# Side-chain replacements in a minibinder against peroxiredoxin

The target was a peroxiredoxin from Pseudomonadota.

Target sequence: MPTKLVVLLANTDPDRPIEVGAPLFQAAVAASMDCEVDVVLTGAPGILMKKGVAEALVLKADSGKTAYDFIKMAKKAGARFLLCAATADLHGLGPDDLIPECDGLAAVTEYVADLMDDNCRVLTF

Starting binder sequence: SITIDTVTGQIDENEIFTIDIESKDIKSAKKLAKLYKSAYEQVMEEDDDPDFWAAFFKDNPVELEGEGNTLRIRQKAN

The predicted pose of the binder on its target:
């Protein structure tokens, strides 16, 4: 069994919060299967690591649940959240701008190493 | 042990997403389906608002379909 799953959020539309929540639920499930899980955020979905953004993305109007609730669920299950360093730079995001669930920045070299690892699998959304 | 060949995922405009997991053999696929279901239930049980998640997944069900050595995980928009 692969020991690591990378869930890459690159093309997810923040204006469609269910498209954010569903992959994060799958990340939570994988982490509960004793798989090492990195959720890597780049492109448009990278803004989800900025304070205030995910908590404003309500999945269902009458439920009060947000994209941030899915982030917390995946984190509680054991997933790490990594923001693409280039995305952080483009948006001018420093450490004080990031939610506490963000575990740090992802380097391209680390991502490439994972792609080449036979024990790692990658899902892109 | 579970032996997985490939994992692929996609989102389309009619569905939330589909994940296809191809295992090397049917035994691995069946073990994976059981492990996934158990982990899914554990995530739901450990949440601090299980009534919300039950309602959410009633409206957006997660379906598991096994065919040969392939496990498909789908979540649909309602």
């Amino acid at each position: 069994m692969p020991t690591k799953l990378v869930v890459l959020l690159a093309n997810t539309d923040p204006d469609r919060p269910i498209e954010v929540g569903a992959p994060l639920f799958q990340a939570a499930v994988a982490a509960s299967m004793d798989c090492e899980v990195d959720v890597v955020l780049t492109g448009a979905p990278g803004i989800l690591m900025k304070k205030g953004v995910a908590e404003a993305l309500v999945l269902k109007a009458d439920s009060g649940k947000t994209a941030y609730d899915f982030i917390k669920m995946a984190k509680k299950a054991g997933a790490r959240f990594l923001l693409c360093a280039a995305t952080a730079d483009l948006h001018g995001l420093g450490p004080d701008d990031l939610i506490p669930e963000c575990d740090g920045l992802a380097a391209v070299t680390e991502y490439v190493a994972d792609l080449m690892d036979d024990n790692c699998r990658v899902l892109t959304f | 042990s579970i032996t997985i060949d490939t994992v692929t995922g996609q989102i389309d405009e009619n569905e939330i997403f589909t994940i296809d997991i191809e295992s090397k053999d049917i035994k691995s696929a069946k073990k994976l389906a059981k492990l996934y279901k158990s982990a899914y239930e554990q995530v739901m049980e450990e949440d601090d608002d299980p009534d919300f998640w039950a309602a959410f997944f009633k409206d957006n069900p997660v379906e598991l379909e096994g065919e040969g050595n392939t496990l498909r995980i789908r979540q649909k928009a309602n």

All structures and effects on binding described here were computed by a prediction model, and none was measured in a laboratory.

## 1. Ile73 to Ser

Binder Ile73, in the fourth strand, only grazed target Gln26. With the starting design as the parent sequence, replacing it with Ser lowered predicted affinity sharply. The mutant could not be placed reliably on the target. So slight a contact hardly explains this, and the isoleucine may instead have supported the binder's own fold.

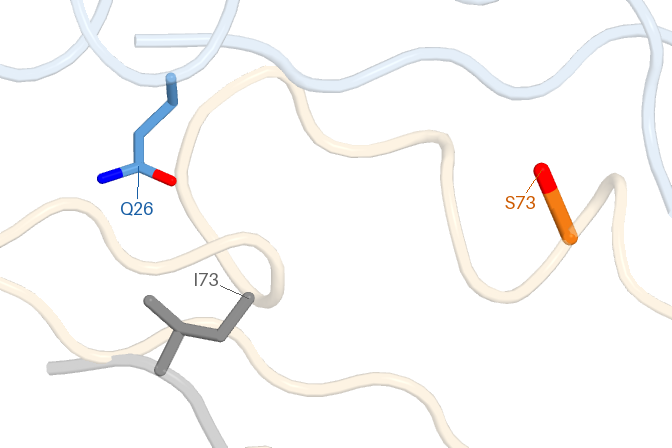
Ile73 to Ser near target Gln26, with the mutant overlaid on the parent pose, the old side chain in gray, the new one in orange and target residues in blue. The close-ups each come from a single predicted structure, whose polar contacts are dashed; the text counts only contacts that most of the models share.

## 2. Ile19 to Thr

Binder Ile19, in the second strand, rested against target Gln26, Leu123 and Phe125. The Thr mutant was predicted to bind more loosely than the parent sequence. Thr19 kept Leu123 and hydrogen-bonded to Gln26, but lost Phe125, while binder Tyr36 lost its own bond to Gln26. The new hydrogen bond probably just displaced another, at the cost of nonpolar packing.

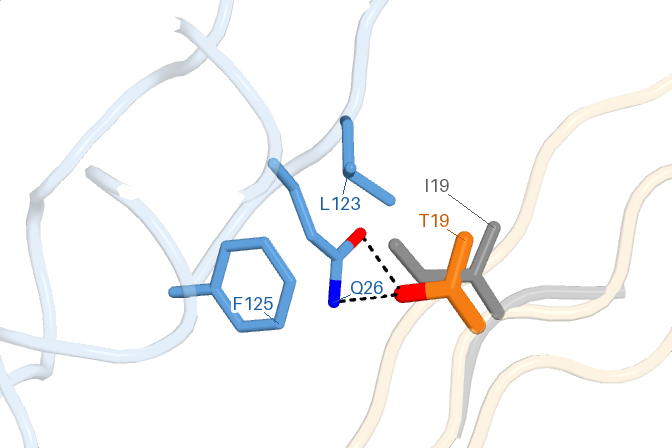
Ile19 to Thr, with target Gln26, Leu123 and Phe125.

## 3. Thr3 to Val and Gln10 to Arg

Binder Thr3, in a loop, had no consistent target contact, and Gln10, in the first strand, brushed target Phe125. With Val and Arg in their places, predicted affinity improved, and this mutant became the parent sequence. Val3 grazed target Met1 and Arg10 still only brushed Phe125. Binder Val62 gained contact with target Phe25 as Val43 lost it, and binder Ile19 left Phe125. These contacts do not explain the gain, and neither replacement can be credited alone.

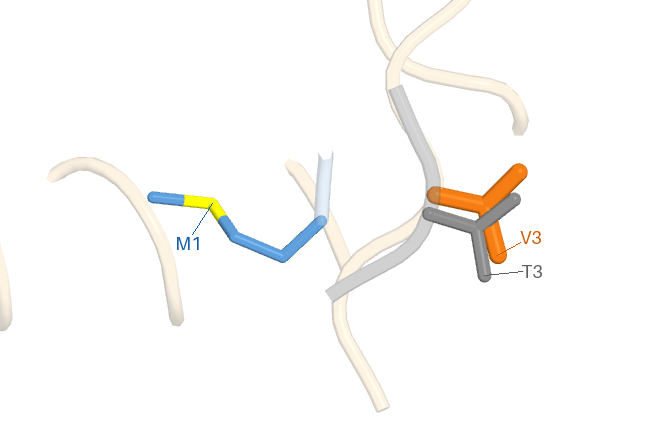
Thr3 to Val, beside target Met1.

## 4. Leu35 to Val and Val43 to Phe

In the binder's first helix, Leu35 touched target Met33, and Val43 sat against target Ala28, Val29 and Met73. Relative to the parent sequence, the two replacements lowered predicted affinity. Val35 kept Met33, while Phe43 reached target Phe25 but lost Val29. Binder Glu46 also lost its backbone hydrogen bond with target Lys76. The larger ring may have crowded the helix, although Val35 could share the blame.

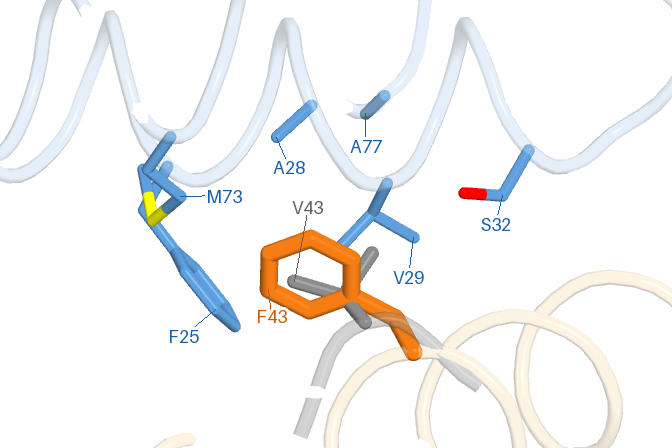
Val43 to Phe, among target Phe25, Ala28, Val29, Ser32, Met73 and Ala77.

## 5. Asp5 to Glu and Tyr40 to His

Binder Asp5, in the first strand, made a backbone hydrogen bond with target Arg121, and Tyr40, in the first helix, lay on target Phe25. The double mutant was predicted to bind about as tightly as the parent sequence, which was kept. Both contacts survived, plausibly because Glu resembles Asp and His still offers a flat ring.

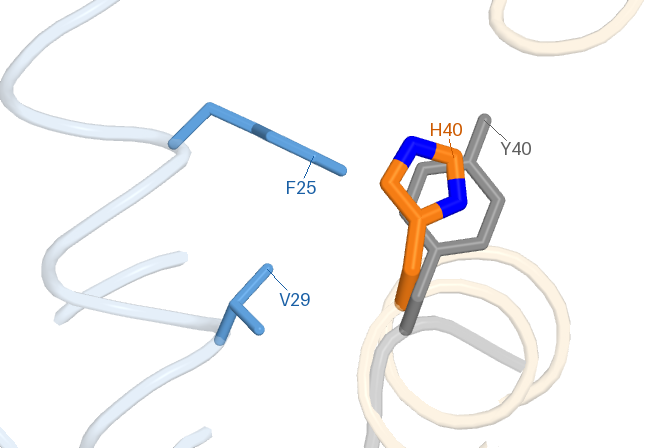
Tyr40 to His, with target Phe25 and Val29.

## 6. Phe57 to Pro

Binder Phe57, in the second helix, leaned on target Phe25. With Pro there, predicted affinity fell far below that of the parent sequence, and no dependable binding arrangement emerged. Proline lacks both the aromatic ring and the backbone NH that helices use for hydrogen bonding, so it may have damaged contact and helix together.

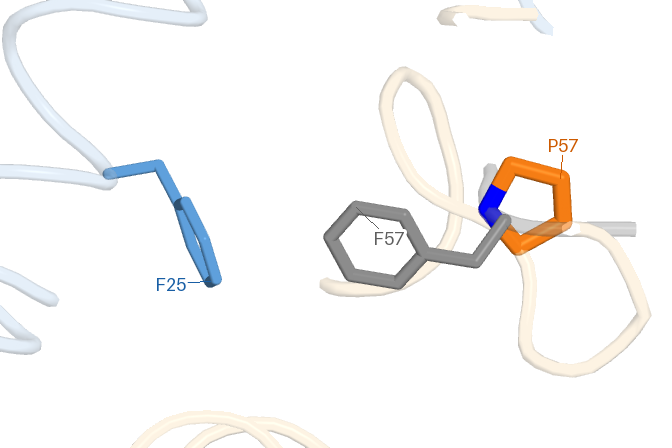
Phe57 to Pro, beside target Phe25.

## 7. Ile11 to Tyr and Asp49 to Trp

Binder Ile11, in the first strand, touched target Glu19 and Phe125, while binder Asp49, in a loop, formed a salt bridge with target Lys65. Against the parent sequence, the pair of replacements greatly lowered predicted affinity. The binder's position became too uncertain to assign contacts. Crowding by the large rings and loss of the charge pair were both plausible causes.

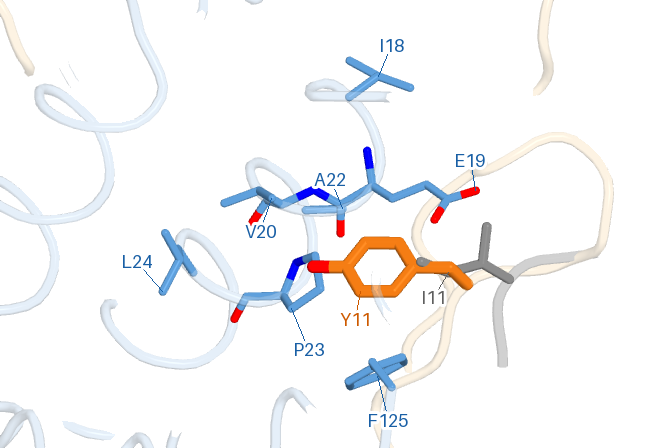
Ile11 to Tyr, overlaid on the parent pose, with target residues including Ile18, Glu19, Pro23 and Phe125.

## 8. Met44 to Ile and Asp47 to Ser

Binder Met44, in the first helix, lay against target Phe25, and Asp47, in the following loop, had no lasting target contact. The mutant was predicted to bind far more tightly than the parent sequence and took its place.

Ile44 only skimmed Phe25, and Ser47 grazed target Met73 and Lys76. Elsewhere, binder Gln42 gained a hydrogen bond to target Ser32, and binder Val43 and Ile19 regained target Phe25 and Phe125, respectively. The benefit may therefore have been indirect, through a better-seated helix, but the replacements were not tested separately.

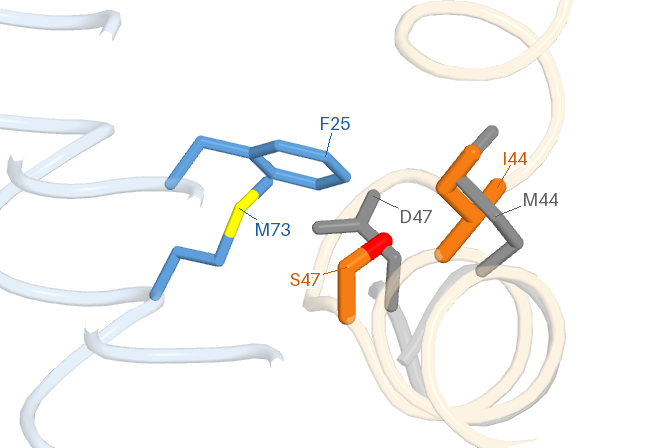
Met44 to Ile and Asp47 to Ser, with target Phe25 and Met73.

## 9. Phe17 to Leu

Binder Phe17, in the second strand, contacted target Ala22, Pro23, Gln26 and Phe125. With Leu, predicted affinity stayed near that of the parent sequence, and the replacement was not carried forward. Leu17 reached the same residues, suggesting that nonpolar bulk mattered more here than aromaticity.

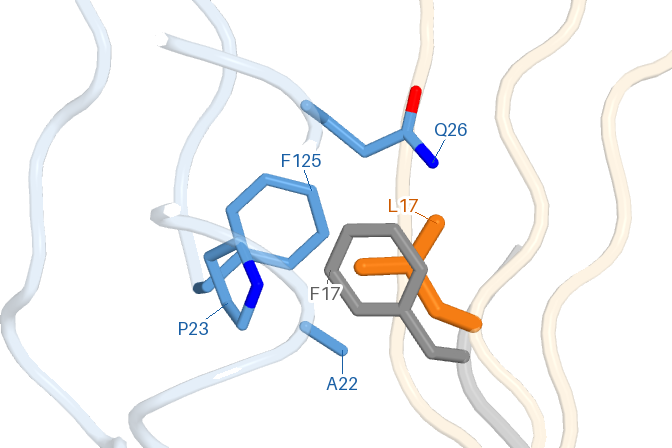
Phe17 to Leu, with target Ala22, Pro23, Gln26 and Phe125.

## 10. Ala39 to Gly and Ile44 to Thr

In the binder's first helix, Ala39 nestled against target Ser32 and Met33, and Ile44 skimmed target Phe25. Compared with the parent sequence, the replacements lowered predicted affinity. Thr44 did pack against Phe25, but Gly39 scarcely reached the target, and binder Gln42 lost its bond to Ser32. Both new residues favor helices less than the old ones, so a less stable helix may have compounded the missing methyl group.

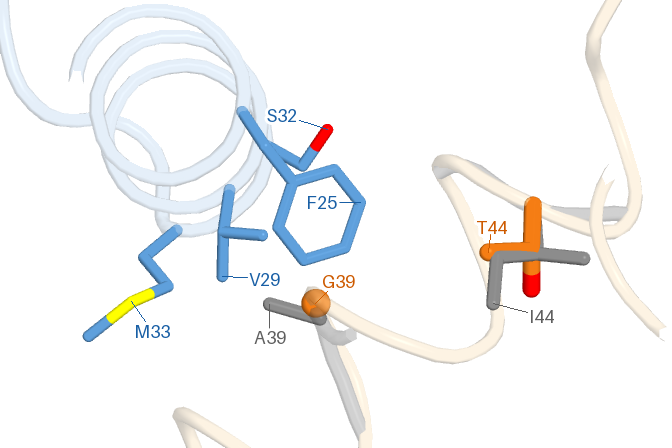
Ala39 to Gly and Ile44 to Thr, with target Phe25, Val29, Ser32 and Met33.

## 11. Asp49 to Trp and Phe52 to Glu

Binder Asp49 paired with target Lys65, and Phe52, in the second helix, covered target Leu59, Ser63 and Lys65. The mutant was predicted to be a much looser binder than the parent sequence. In a shifted pose, Trp49 met target Phe25, Lys65, Phe70 and Met73, while Glu52 touched target Asp62 and hydrogen-bonded to the Ser63 backbone. These contacts apparently could not offset losing the salt bridge and the Phe52 ring, and placing two acids together may have added repulsion.

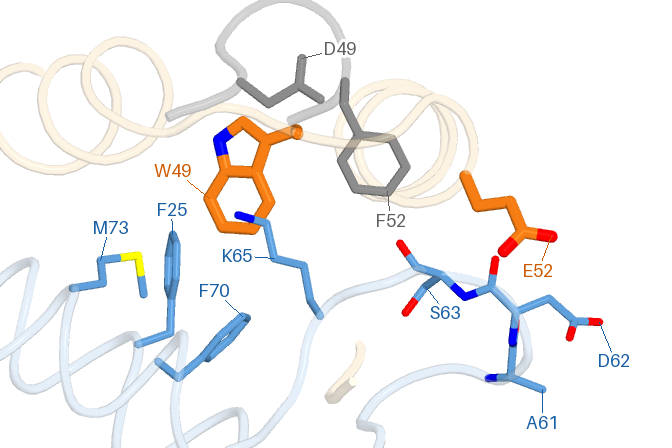
Asp49 to Trp and Phe52 to Glu, with the parent overlaid on the new pose, near target Phe25, Asp62, Ser63, Lys65, Phe70 and Met73.

## 12. Leu35 to Lys and Trp53 to Tyr

Binder Leu35 touched target Met33, and Trp53, in the second helix, spanned target Leu59, Asp69, Phe70 and Met73. With both replaced, predicted affinity was greatly diminished versus the parent sequence. Lys35 hydrogen-bonded to the Met33 backbone, and Tyr53 touched target Lys65, Phe70 and Met73. The binder shifted, and its Ile2 and Asp5 lost their hydrogen bonds to target Met1 and Arg121. Either the new charge or the smaller ring could have unseated it.

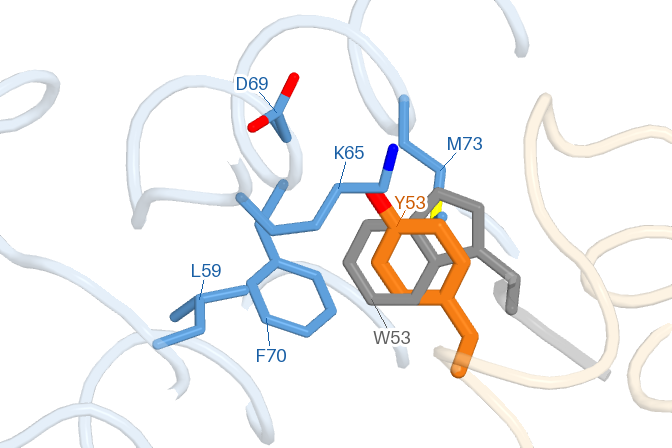
Trp53 to Tyr, with target Leu59, Lys65, Asp69, Phe70 and Met73.

## 13. Glu46 to Trp and Trp53 to Ile

Binder Glu46, ending the first helix, made a backbone hydrogen bond with target Lys76, and binder Trp53 covered the patch around target Phe70. With the parent sequence as the baseline, these replacements lowered predicted affinity steeply. Trp46 kept the bond and added packing against target Lys76 and Ala77. Ile53 reached only target Phe25 and Met73. Losing the broad ring at position 53 was a likely cause, though it was not isolated.

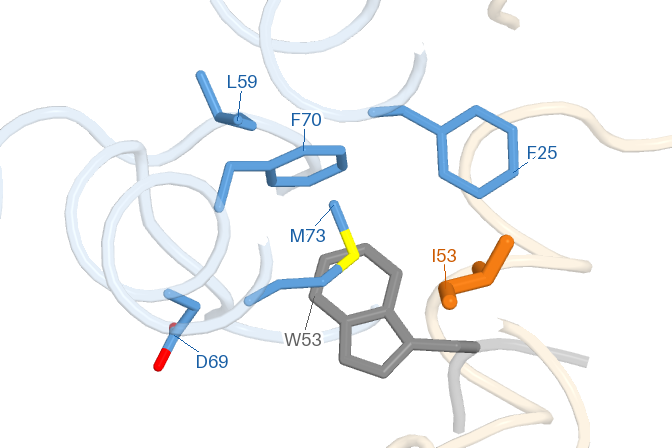
Trp53 to Ile, with target Phe25, Leu59, Asp69, Phe70 and Met73.

## 14. Phe17 to Leu and Trp53 to Tyr

Binder Phe17 lay among target Ala22, Pro23, Gln26 and Phe125, and binder Trp53 across target Leu59, Asp69, Phe70 and Met73. The mutant was predicted to be about as tight a binder as the parent sequence, which remained unchanged. Leu17 lost only Gln26, and Tyr53 held Phe70 and Met73. A smaller aromatic ring could apparently serve at position 53, which points to Lys35, alone or combined with Tyr53, as the trouble in mutant 12.

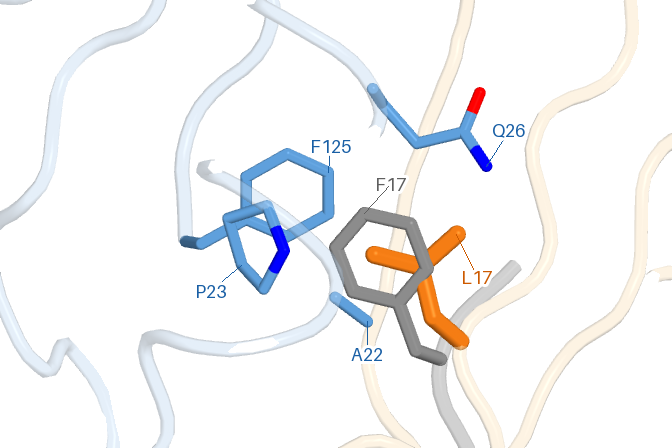
Phe17 to Leu, among target Ala22, Pro23, Gln26 and Phe125.

## 15. Arg10 to Ala and Phe57 to Val

Binder Arg10 brushed target Phe125, and binder Phe57 leaned on target Phe25. With Ala and Val, predicted affinity dropped far below that of the parent sequence. Both contacts persisted, but binder Ile19, Gln42 and Val43 lost the contacts gained in mutant 8. Valine may have been too small to keep the binder seated, although a contribution from Ala10 could not be excluded.

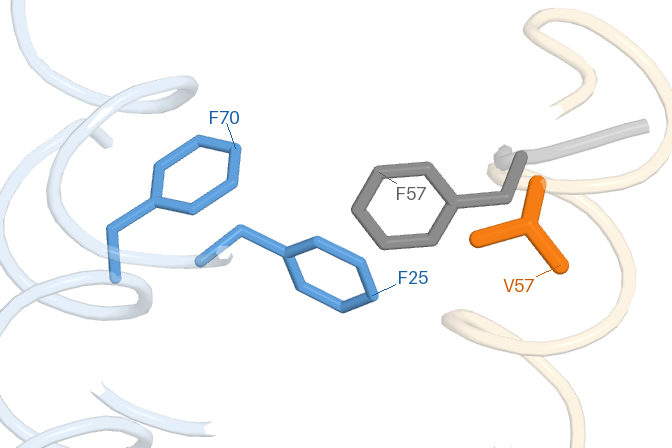
Phe57 to Val, with target Phe25 and Phe70.

## 16. Phe57 to Ile

Binder Phe57, the neighbor of target Phe25, was next changed to Ile on its own. Relative to the parent sequence, this greatly lowered predicted affinity. Ile57 still touched Phe25, yet binder Ile19, Gln42 and Val43 lost the same contacts as in the Val mutant. Hydrophobicity alone seemed insufficient, and the size and flat shape of phenylalanine probably supported the surrounding interface.

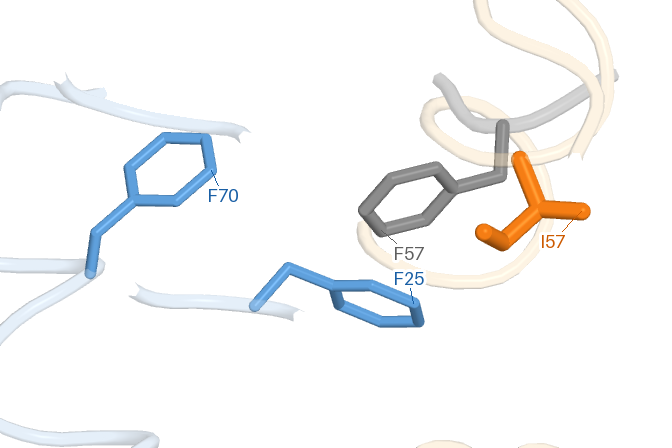
Phe57 to Ile, with target Phe25 and Phe70.

## 17. Ala77 to Leu

Binder Ala77, in the C-terminal loop, touched target Ile18. The Leu mutant was predicted to bind more tightly than the parent sequence and was carried forward. Leu77 kept Ile18, reached target Glu19 and made a backbone hydrogen bond with target Arg16. The longer nonpolar side chain probably anchored the tail against this surface.

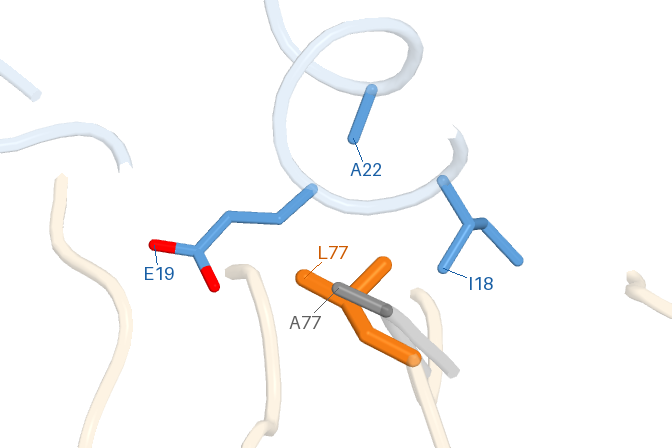
Ala77 to Leu, with target Ile18, Glu19 and Ala22.

## What this target wants from a binder

Mutant 17 was the best design overall, with predicted binding far stronger than at the start. It carried Thr3 to Val, Gln10 to Arg, Met44 to Ile, Asp47 to Ser and Ala77 to Leu.

Final binder sequence: SIVIDTVTGRIDENEIFTIDIESKDIKSAKKLAKLYKSAYEQVIEESDDPDFWAAFFKDNPVELEGEGNTLRIRQKLN

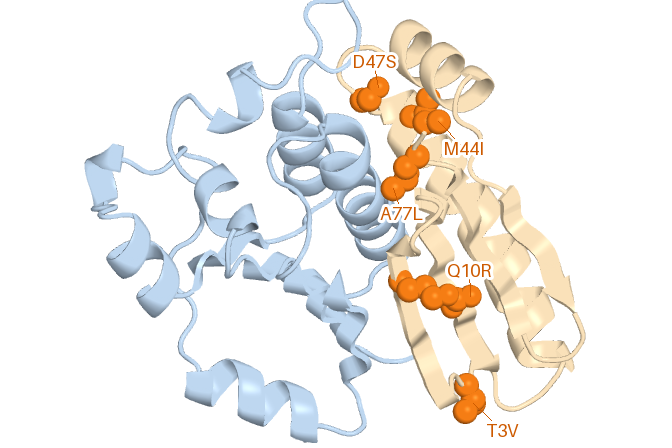
The final complex, with the target in pale blue, the binder in pale orange and the side chains that differ from the start as orange spheres.

The predictions favor aromatic side chains around target Phe25, Phe70 and Met73: Phe at binder position 57, and Trp at 53, where Tyr was tolerated in one pairing. Nearby, they favor keeping binder Phe52 and the salt bridge from Asp49 to target Lys65, though these were only changed in double mutants. Along the binder's first helix, they favor compact Ala39 and Val43, Leu35 and a ring at position 40, with Ile44 and the loop residue Ser47 taken as a pair.

Near target Phe125, they favor nonpolar binder residues: Ile19, Phe or Leu at 17, and probably Ile11. At the binder's ends, they favor Leu77 against target Ile18 and Glu19, and intact backbone hydrogen bonds to target Met1 and Arg121.

The predictions disfavor Pro or branched aliphatic residues at binder position 57, Thr at 19 and Ser at 73, even though that last position hardly meets the target. Less certainly, they disfavor Lys at 35, Gly at 39, Ile at 53 and bulky rings at 43 or 49.